Scientist: What surface of the target does this binder cover?

Colleague: A largely hydrophobic patch, made of an exposed strand, neighbouring loops and helices, on a putative pre-16S rRNA nuclease from Flavobacteriales. All the structures and binding changes here are computed predictions, not observations.

Scientist: The target sequence is MLNKQHTKYIGIDYGKKRTGISISDHNKVISFPLDTIDTKKLMIYLEGLIPNEKIEKVIIGKPLKLNNQVHELENDIIKFIKSLKSIFPNIIIERVDERYTSKISNLIIRQSGIKQKSRMNKSIIDKISASLILESYLTMINK

The starting binder, a 64-residue minibinder, is DLEEMFKEINALQEQLQELRRKAEEAKKKGDKEEAEKLIEEIFPLKIVMLFLKIGYIEKLREQQ

Predicted structure:
């Protein structure tokens, strides 16, 4: 049976300096780690990605480990969302509680042993975290 | 080759979902040892899955 929607979702692990990006398949079942980019270049990156991949929803983690830095990061995320909606008025923004996904992400990364080898070529930790954020959302909606 | 990689990812996704169902069922029956054993089986497979997904995206980009 043909899927009538050809859109995809992305997941974002927004960081002060670096941002992780993940993308779904068109059936919105599987999450893929996609990129890690400089946060300063996030808007330019999404201006290309969103039309090219027909992105319908952007799932953004909500940082829940509390200190003043986390508070300031949330303000940056809110400004980013406003800018994104200004350029893409029909984009849908969803927020995901990171408490559960952050625990799983850290556990997987610590026990995989990939941290040091992969860091020499690419920063993969941030895009893995973004993939787990998107996976959490996909799991919730596909119950 | 890309199709083969995607099929492997889907197959592993199905395997992981099945293990999670079995772990939840064992938990409901009060069989904590079986539930913990199944969860321990899930973890290495999630790591393999992440590497498969990263490789798939890298291969997809080479086909640009």
């Amino acid at each position: 049976m043909l899927n009538k929607q050809h859109t995809k979702y992305i997941g974002i692990d927004y960081g002060k300096k670096r941002t992780g990006i993940s993308i779904s398949d068109h059936n919105k079942v599987i999450s893929f780690p996609l990129d890690t980019i400089d946060t300063k270049k996030l808007m330019i990156y999404l201006e290309g990605l969103i039309p090219n991949e027909k992105i319908e929803k952007v799932i953004i983690g909500k940082p829940l480990k509390l200190n003043n830095q986390v508070h300031e990061l949330e303000n940056d995320i809110i400004k980013f969302i406003k800018s994104l909606k200004s350029i893409f008025p029909n984009i849908i923004i969803e927020r995901v509680d990171e408490r559960y996904t952050s625990k799983i992400s850290n556990l997987i990364i610590r026990q995989s042993g990939i941290k040091q080898k992969s860091r020499m070529n690419k920063s993969i930790i941030d895009k893995i975290s973004a993939s787990l954020i998107l996976e959490s959302y996909l799991t919730m909606i596909n119950k | 080759d890309l199709e083969e990689m995607f099929k492997e990812i889907n197959a592993l996704q199905e395997q992981l979902q099945e293990l999670r169902r079995k772990a939840e069922e064992a938990k409901k029956k009060g069989d904590k040892e079986e539930a913990e054993k199944l969860i321990e089986e899930i973890f290495p497979l999630k790591i393999v899955m992440l590497f498969l997904k990263i490789g798939y995206i890298e291969k997809l980009r080479e086909q640009q």

Colleague: That is our initial template, the best design so far, on which a candidate is built. Substitutions are always in the binder, and the residues they touch are the target's.

Scientist: Take Phe6Leu in the first helix and Lys53Leu in the second. Phe6 rests on Phe32, while Lys53 lies along Ser31, Phe32 and Pro33 and hydrogen-bonds to Ser31's backbone. Are they predicted to help, hinder or neither?

Colleague: To hinder, greatly. The model finds no reliable binding arrangement. Leucine cannot make that side-chain hydrogen bond, though losing the aromatic ring may also matter.

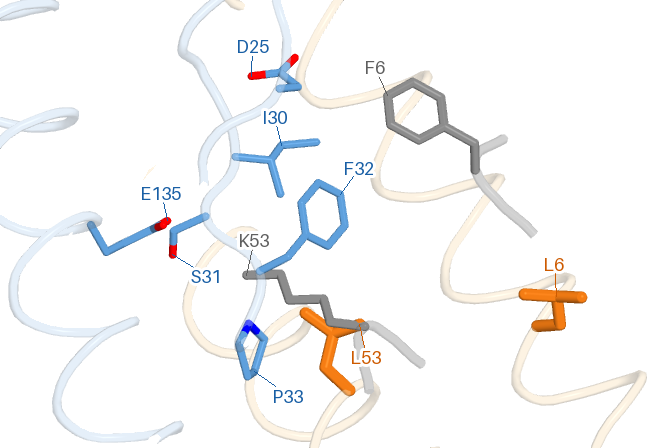
Lys53Leu and Phe6Leu near target Ser31, Phe32 and Pro33, with old side chains gray, new ones orange and target residues blue. In every panel, a dashed line is a polar contact in that particular model; a bond that most other predictions lack is treated as absent in the text.

Scientist: Next come Leu50Met, Lys53Ile and Ile57Val, all in the second helix. Leu50 touches Ile108 and Ile128, and Ile57 touches Phe32 and Leu34. Is the prediction better, worse or a tie?

Colleague: Far worse, with no dependable placement. The hydrogen bond donor at binder position 53 is again removed, and valine may be too short to reach the strand.

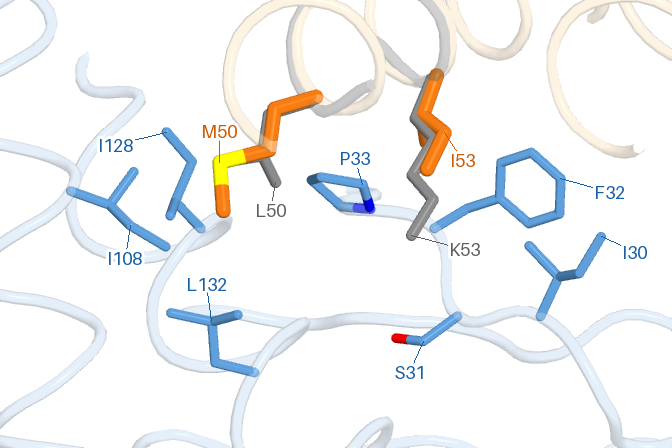
Lys53Ile and Leu50Met, overlaid on the template's pose, near target Ser31, Phe32, Ile108 and Ile128.

Scientist: Are Ile47Leu and Glu58Arg tolerated without loss of predicted affinity? In the second helix, Ile47 meets Gln111 and Ser112, while Glu58 has no lasting partner.

Colleague: No, much is lost, and the docking becomes uncertain. Leucine's different branching or the charge reversal could be responsible, but the contacts don't settle it.

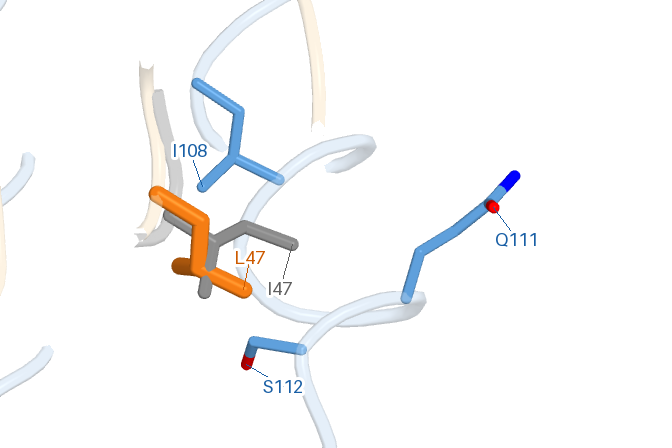
Ile47Leu, overlaid on the template's pose, beside target Ile108, Gln111 and Ser112.

Scientist: What is the computed verdict on Lys46Leu, Leu50Phe and Arg61Tyr, along the second helix? Lys46 forms a salt bridge with Glu135. Arg61 forms one with Asp35 and hydrogen-bonds to Leu34's backbone.

Colleague: Neither help nor hindrance, so the template stays. Leu46 touches Ile108, Phe50 adds Pro33 and Leu132, and Tyr61 lies against Leu34 and hydrogen-bonds to Glu53. The new contacts plausibly offset the lost salt bridges.

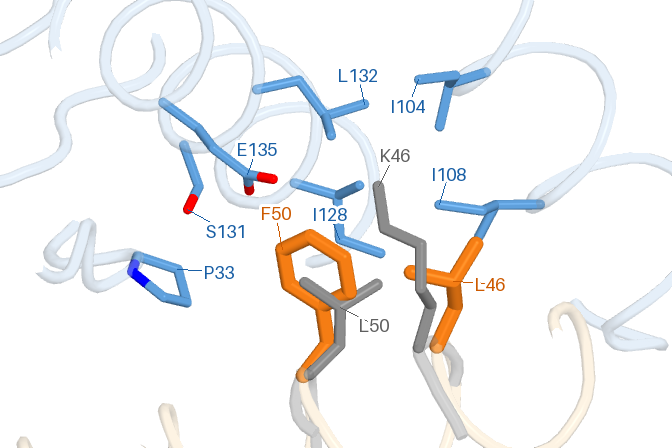
Leu50Phe and Lys46Leu among target Pro33, Ile108, Ile128, Leu132 and Glu135.

Scientist: How would the model tag Ile9Phe, Arg20Tyr and Lys46Phe? In the first helix, Ile9 sits against Ile30 and Phe32, and Arg20 grazes Glu135, the partner of Lys46.

Colleague: Far worse, without a credible complex. Rigid rings may crowd the interface, and two positive charges near target Glu135 disappear.

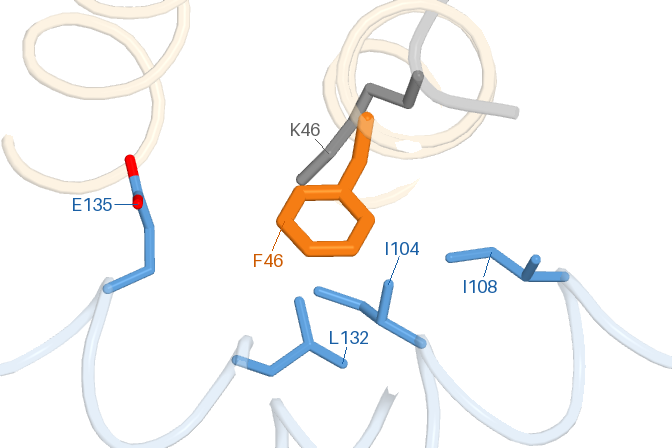
Lys46Phe near target Ile104, Ile108, Leu132 and Glu135.

Scientist: Does predicted affinity hold with Ile9Phe, Asn10Val and Ile54Phe? Asn10, in the first helix, brushes Ile30, and Ile54, in the second, contacts Pro33.

Colleague: No, it falls sharply, and the binder has no clear seat. Ile9Phe recurs, which makes crowding there a suspect, though Phe54 adds bulk too.

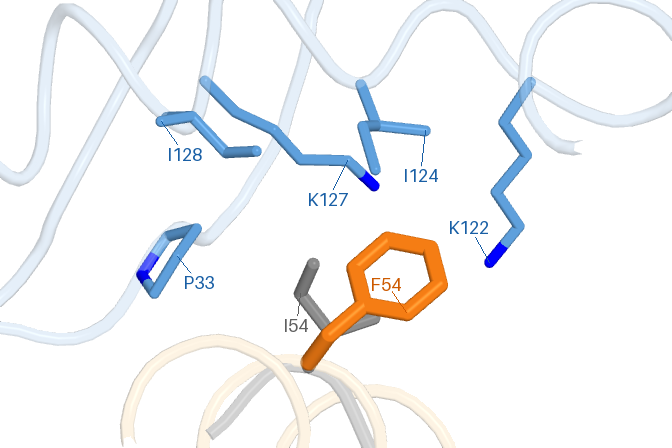
Ile54Phe, overlaid on the template's pose, near target Pro33, Ile124 and Ile128.

Scientist: Consider Ile9Leu, Ile47Thr and Lys53Arg. Ile9 and Lys53 both cover Phe32, and Ile47 faces Gln111 and Ser112. Help or hindrance, by prediction?

Colleague: A large hindrance, leaving the placement unresolved. Arginine keeps the charge, but its broad, flat tip may not fit where lysine's does. The other substitutions could contribute as well.

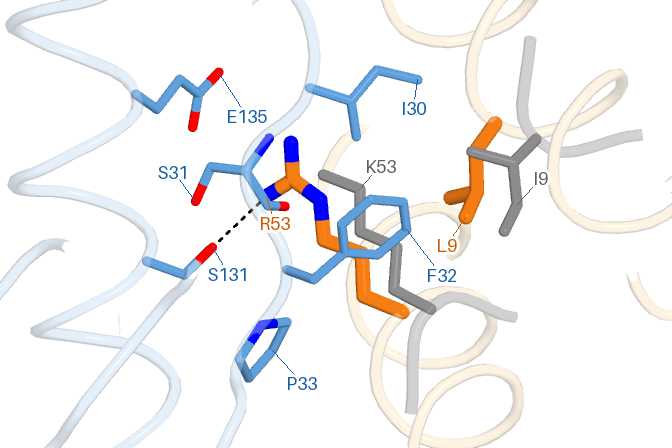
Lys53Arg and Ile9Leu near target Ile30, Ser31, Phe32 and Pro33.

Scientist: Now tag Ile47Ala with Leu50Met, at the positions touching Gln111 and Ser112, and Ile108 and Ile128, respectively.

Colleague: Predicted better, and it becomes the template. Ala47 meets Ile108 and Gln111. Met50 keeps leucine's partners and adds Pro33, Ser131 and Leu132, while the binder's Phe51 gains Ile108, Ile109 and Ile128. Alanine probably lets the helix settle closer as flexible methionine fills the hydrophobic hollow. Leu50Met's earlier poor showing may therefore reflect its companions.

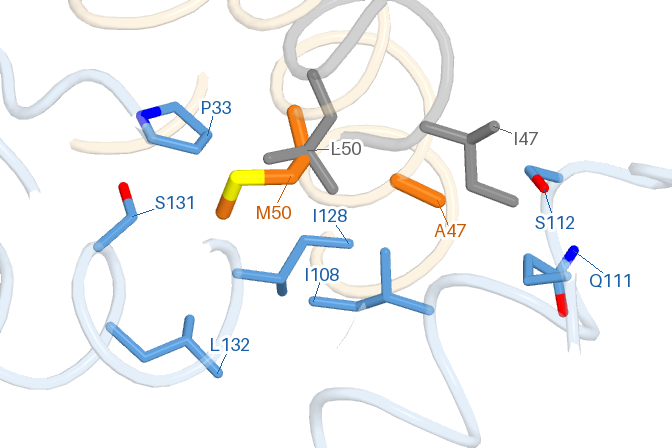
Leu50Met and Ile47Ala against target Pro33, Ile108, Gln111, Ile128 and Leu132.

Scientist: Are Ile9Thr, Ile54Val and Ile57Phe expected to be tolerated? In this template Ile9 touches Ile30, Ile54 touches Pro33 and Ile128, and Ile57 touches Phe32 and Leu34.

Colleague: No, computed affinity drops steeply, and no convincing arrangement emerges. Threonine and valine offer less hydrophobic surface, and phenylalanine may sit awkwardly on the strand.

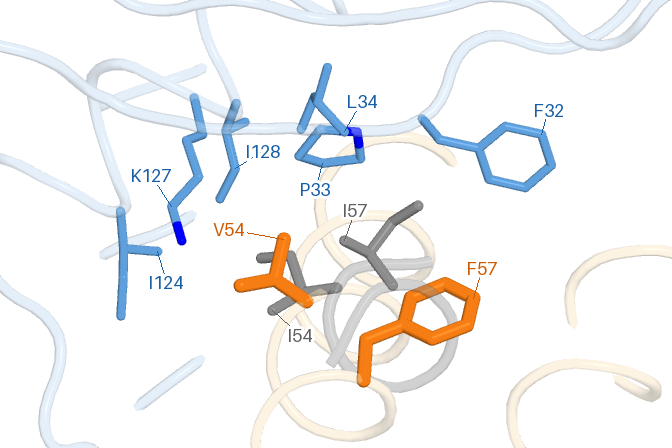
Ile54Val and Ile57Phe near target Phe32, Pro33, Leu34 and Ile128.

Scientist: What is the predicted verdict on Phe43His and Lys53Tyr? Phe43, in the second helix, covers Leu107, Ile108 and Gln111, and Lys53 still bonds to Ser31.

Colleague: A major hindrance, with no trustworthy docking. Tyrosine seems unlikely to reproduce lysine's flexible reach to the backbone, though histidine's share is unknown.

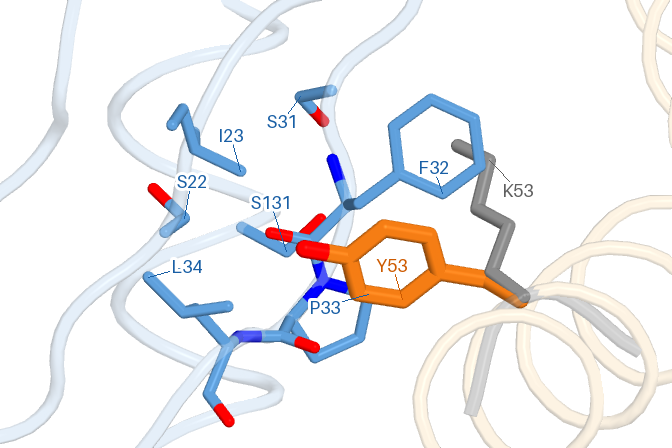
Lys53Tyr, overlaid on the template's pose, beside target Ser31, Phe32 and Pro33.

Scientist: Better, worse or tie for Ala47Arg, Lys53His and Ile54Met? These replace residues touching Ile108 and Gln111, the strand around Ser31, and Pro33 and Ile128, respectively.

Colleague: Far worse in the model, which cannot place the binder with assurance. Arginine may need more room than alanine's spot offers, and histidine is shorter than lysine.

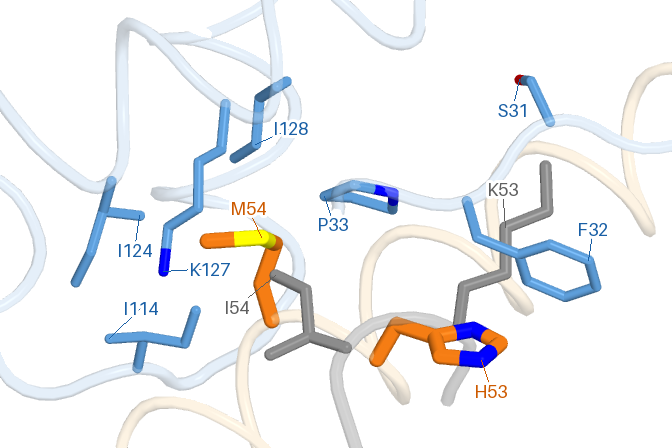
Lys53His and Ile54Met near target Ser31, Phe32, Pro33 and Ile128.

Scientist: Does predicted affinity survive Gln17Phe, Lys53Arg and Arg61Ala? Gln17, in the first helix, skims Val29, while Lys53 and Arg61 bond to the strand's backbone.

Colleague: No, it suffers badly, and the binding mode is unclear. Alanine removes the polar links to Leu34 and Asp35, and arginine may disturb the one to Ser31.

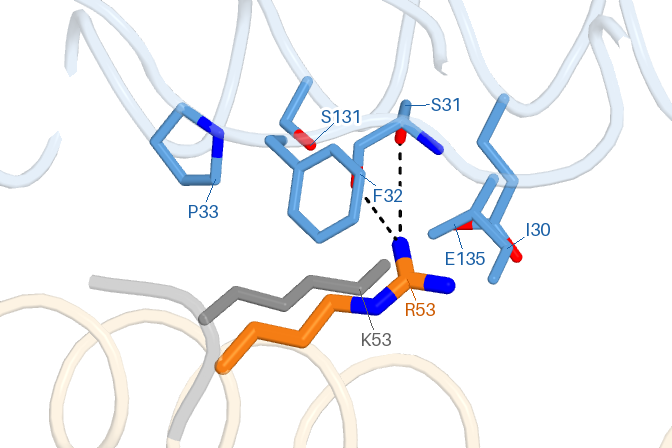
Lys53Arg near target Ser31, Phe32 and Pro33.

Scientist: Would Asn10Gln, Phe43Thr and Phe51Gly be expected to help or hinder? Asn10 brushes Ile30, and Phe43 covers Leu107, Ile108 and Gln111. Phe51, in the second helix, meets Ile108, Ile109, Ser112, Ile114 and Ile128.

Colleague: They help, and all enter the template. Gln10 still brushes Ile30, Thr43 retains just Leu107, and Gly51 only grazes Ser112. The binder's Ala47 gains Ser112, but Met50 loses Leu132 and Ile54 loses Pro33. These contacts don't explain the gain; perhaps removing the rings relieves crowding.

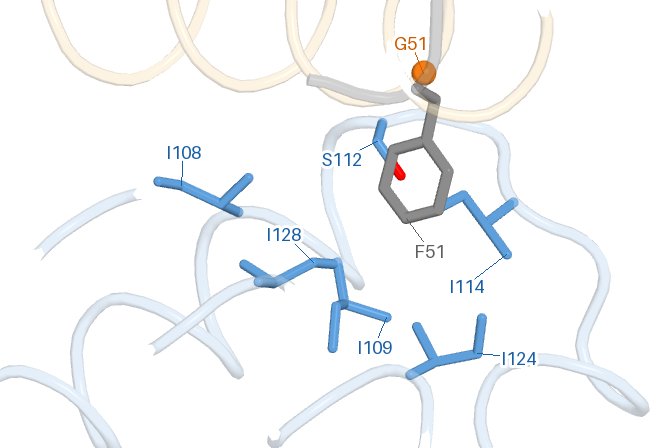
Phe51Gly facing target Ile108, Ser112, Ile114 and Ile128.

Scientist: Tag Pro44Asn, Lys46Arg and Ile57Met, in the second helix. Pro44 skims Gln111, Lys46 touches Ile108 and pairs with Glu135, and Ile57 rests on Phe32 and Leu34.

Colleague: Predicted better, so these are carried forward too. Each keeps its partners, though the binder's Ala47 loses Ser112 and Arg61 now lies near the target's like-charged Lys127. The contacts offer little explanation. Replacing proline may steady the helix, and arginine may grip the glutamate better.

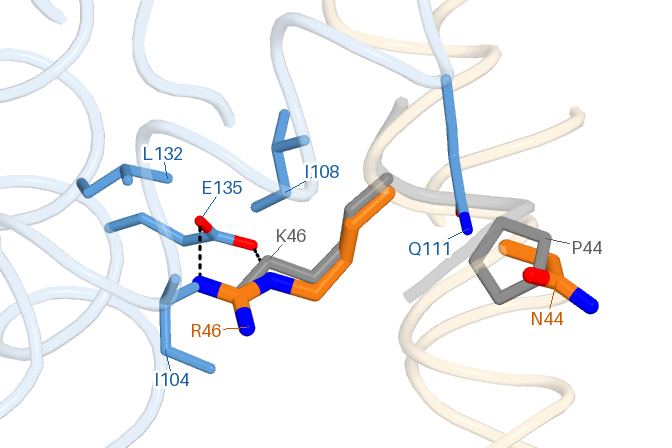
Lys46Arg and Pro44Asn near target Ile108, Gln111 and Glu135.

Scientist: Are Arg20Tyr, Met50Ile and Met57Lys tolerated, by prediction? Arg20 now pairs with Glu135 and hydrogen-bonds to Thr139. Met50 spans Pro33, Ile108, Ile128 and Leu132, and Met57 covers Phe32 and Leu34.

Colleague: No, the expected loss of affinity is large. Tyr20 touches Thr139 without either polar bond, Ile50 keeps only Ile128, and Lys57 only Phe32. The binder's Arg61 also loses its backbone bond. Isoleucine probably lacks the reach, and lysine's charge likely suits the hydrophobic strand poorly.

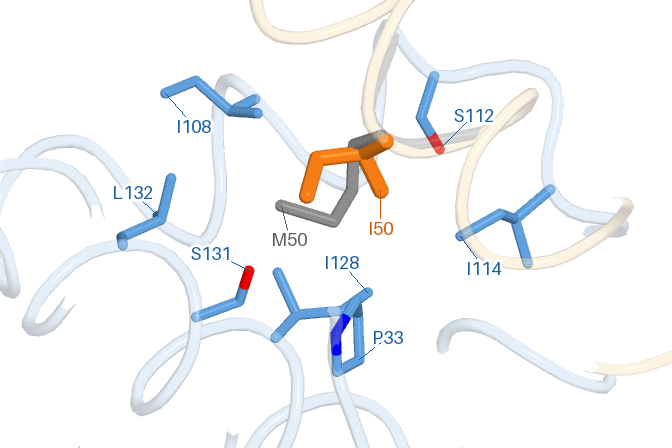
Met50Ile near target Pro33, Ile108, Ile128 and Leu132.

Scientist: What is the computed verdict on Gln10Arg, Gln17Ala and Arg61Lys? Gln10 now leans on Ile30, Gln17 skims Val29, and Arg61 bonds to Leu34's backbone near Lys127.

Colleague: Neither help nor hindrance, and the template stands. Arg10 keeps Ile30, Ala17 has no persistent contact, and Lys61 preserves both the bond and the nearby like charge. These edge positions seem forgiving.

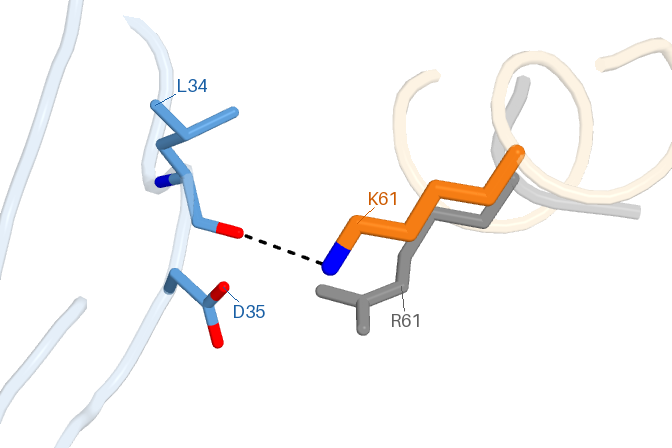
Arg61Lys beside target Leu34 and Asp35.

Scientist: Which design comes out best overall?

Colleague: The one carrying Asn10Gln, Phe43Thr, Pro44Asn, Lys46Arg, Ile47Ala, Leu50Met, Phe51Gly and Ile57Met. It is predicted to bind far better than the start, with a confidently modelled interface.

Its sequence is DLEEMFKEIQALQEQLQELRRKAEEAKKKGDKEEAEKLIEEITNLRAVMMGLKIGYMEKLREQQ

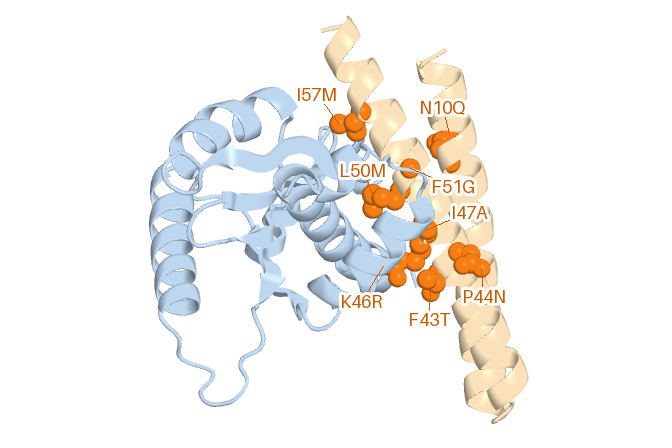
The final complex, with the target pale blue, the binder pale orange and side chains that differ from the start as orange spheres.

Scientist: So what does this target want from a binder?

Colleague: The predictions favor hydrophobic cover from Ile30 to Leu34, supplied by the binder's Phe6, Ile9, Tyr56 and Met57. They favor backbone hydrogen bonds to that strand, from Lys53 and from arginine or lysine at binder position 61. Against the target's helices, they favor a long hydrophobic residue like Met50, flanked by Ile54 and by small residues at 43, 47 and 51. Positive charge from the binder's Arg20 and Arg46 complements target Glu135.

Substitutions always come in groups here, so individual credit remains an inference. Still, every candidate replacing the binder's Lys53, Ile9 or Ile54 is predicted to be far worse. The predictions argue against changing those, and against bulk at binder position 47, isoleucine at 50 or charge at 57.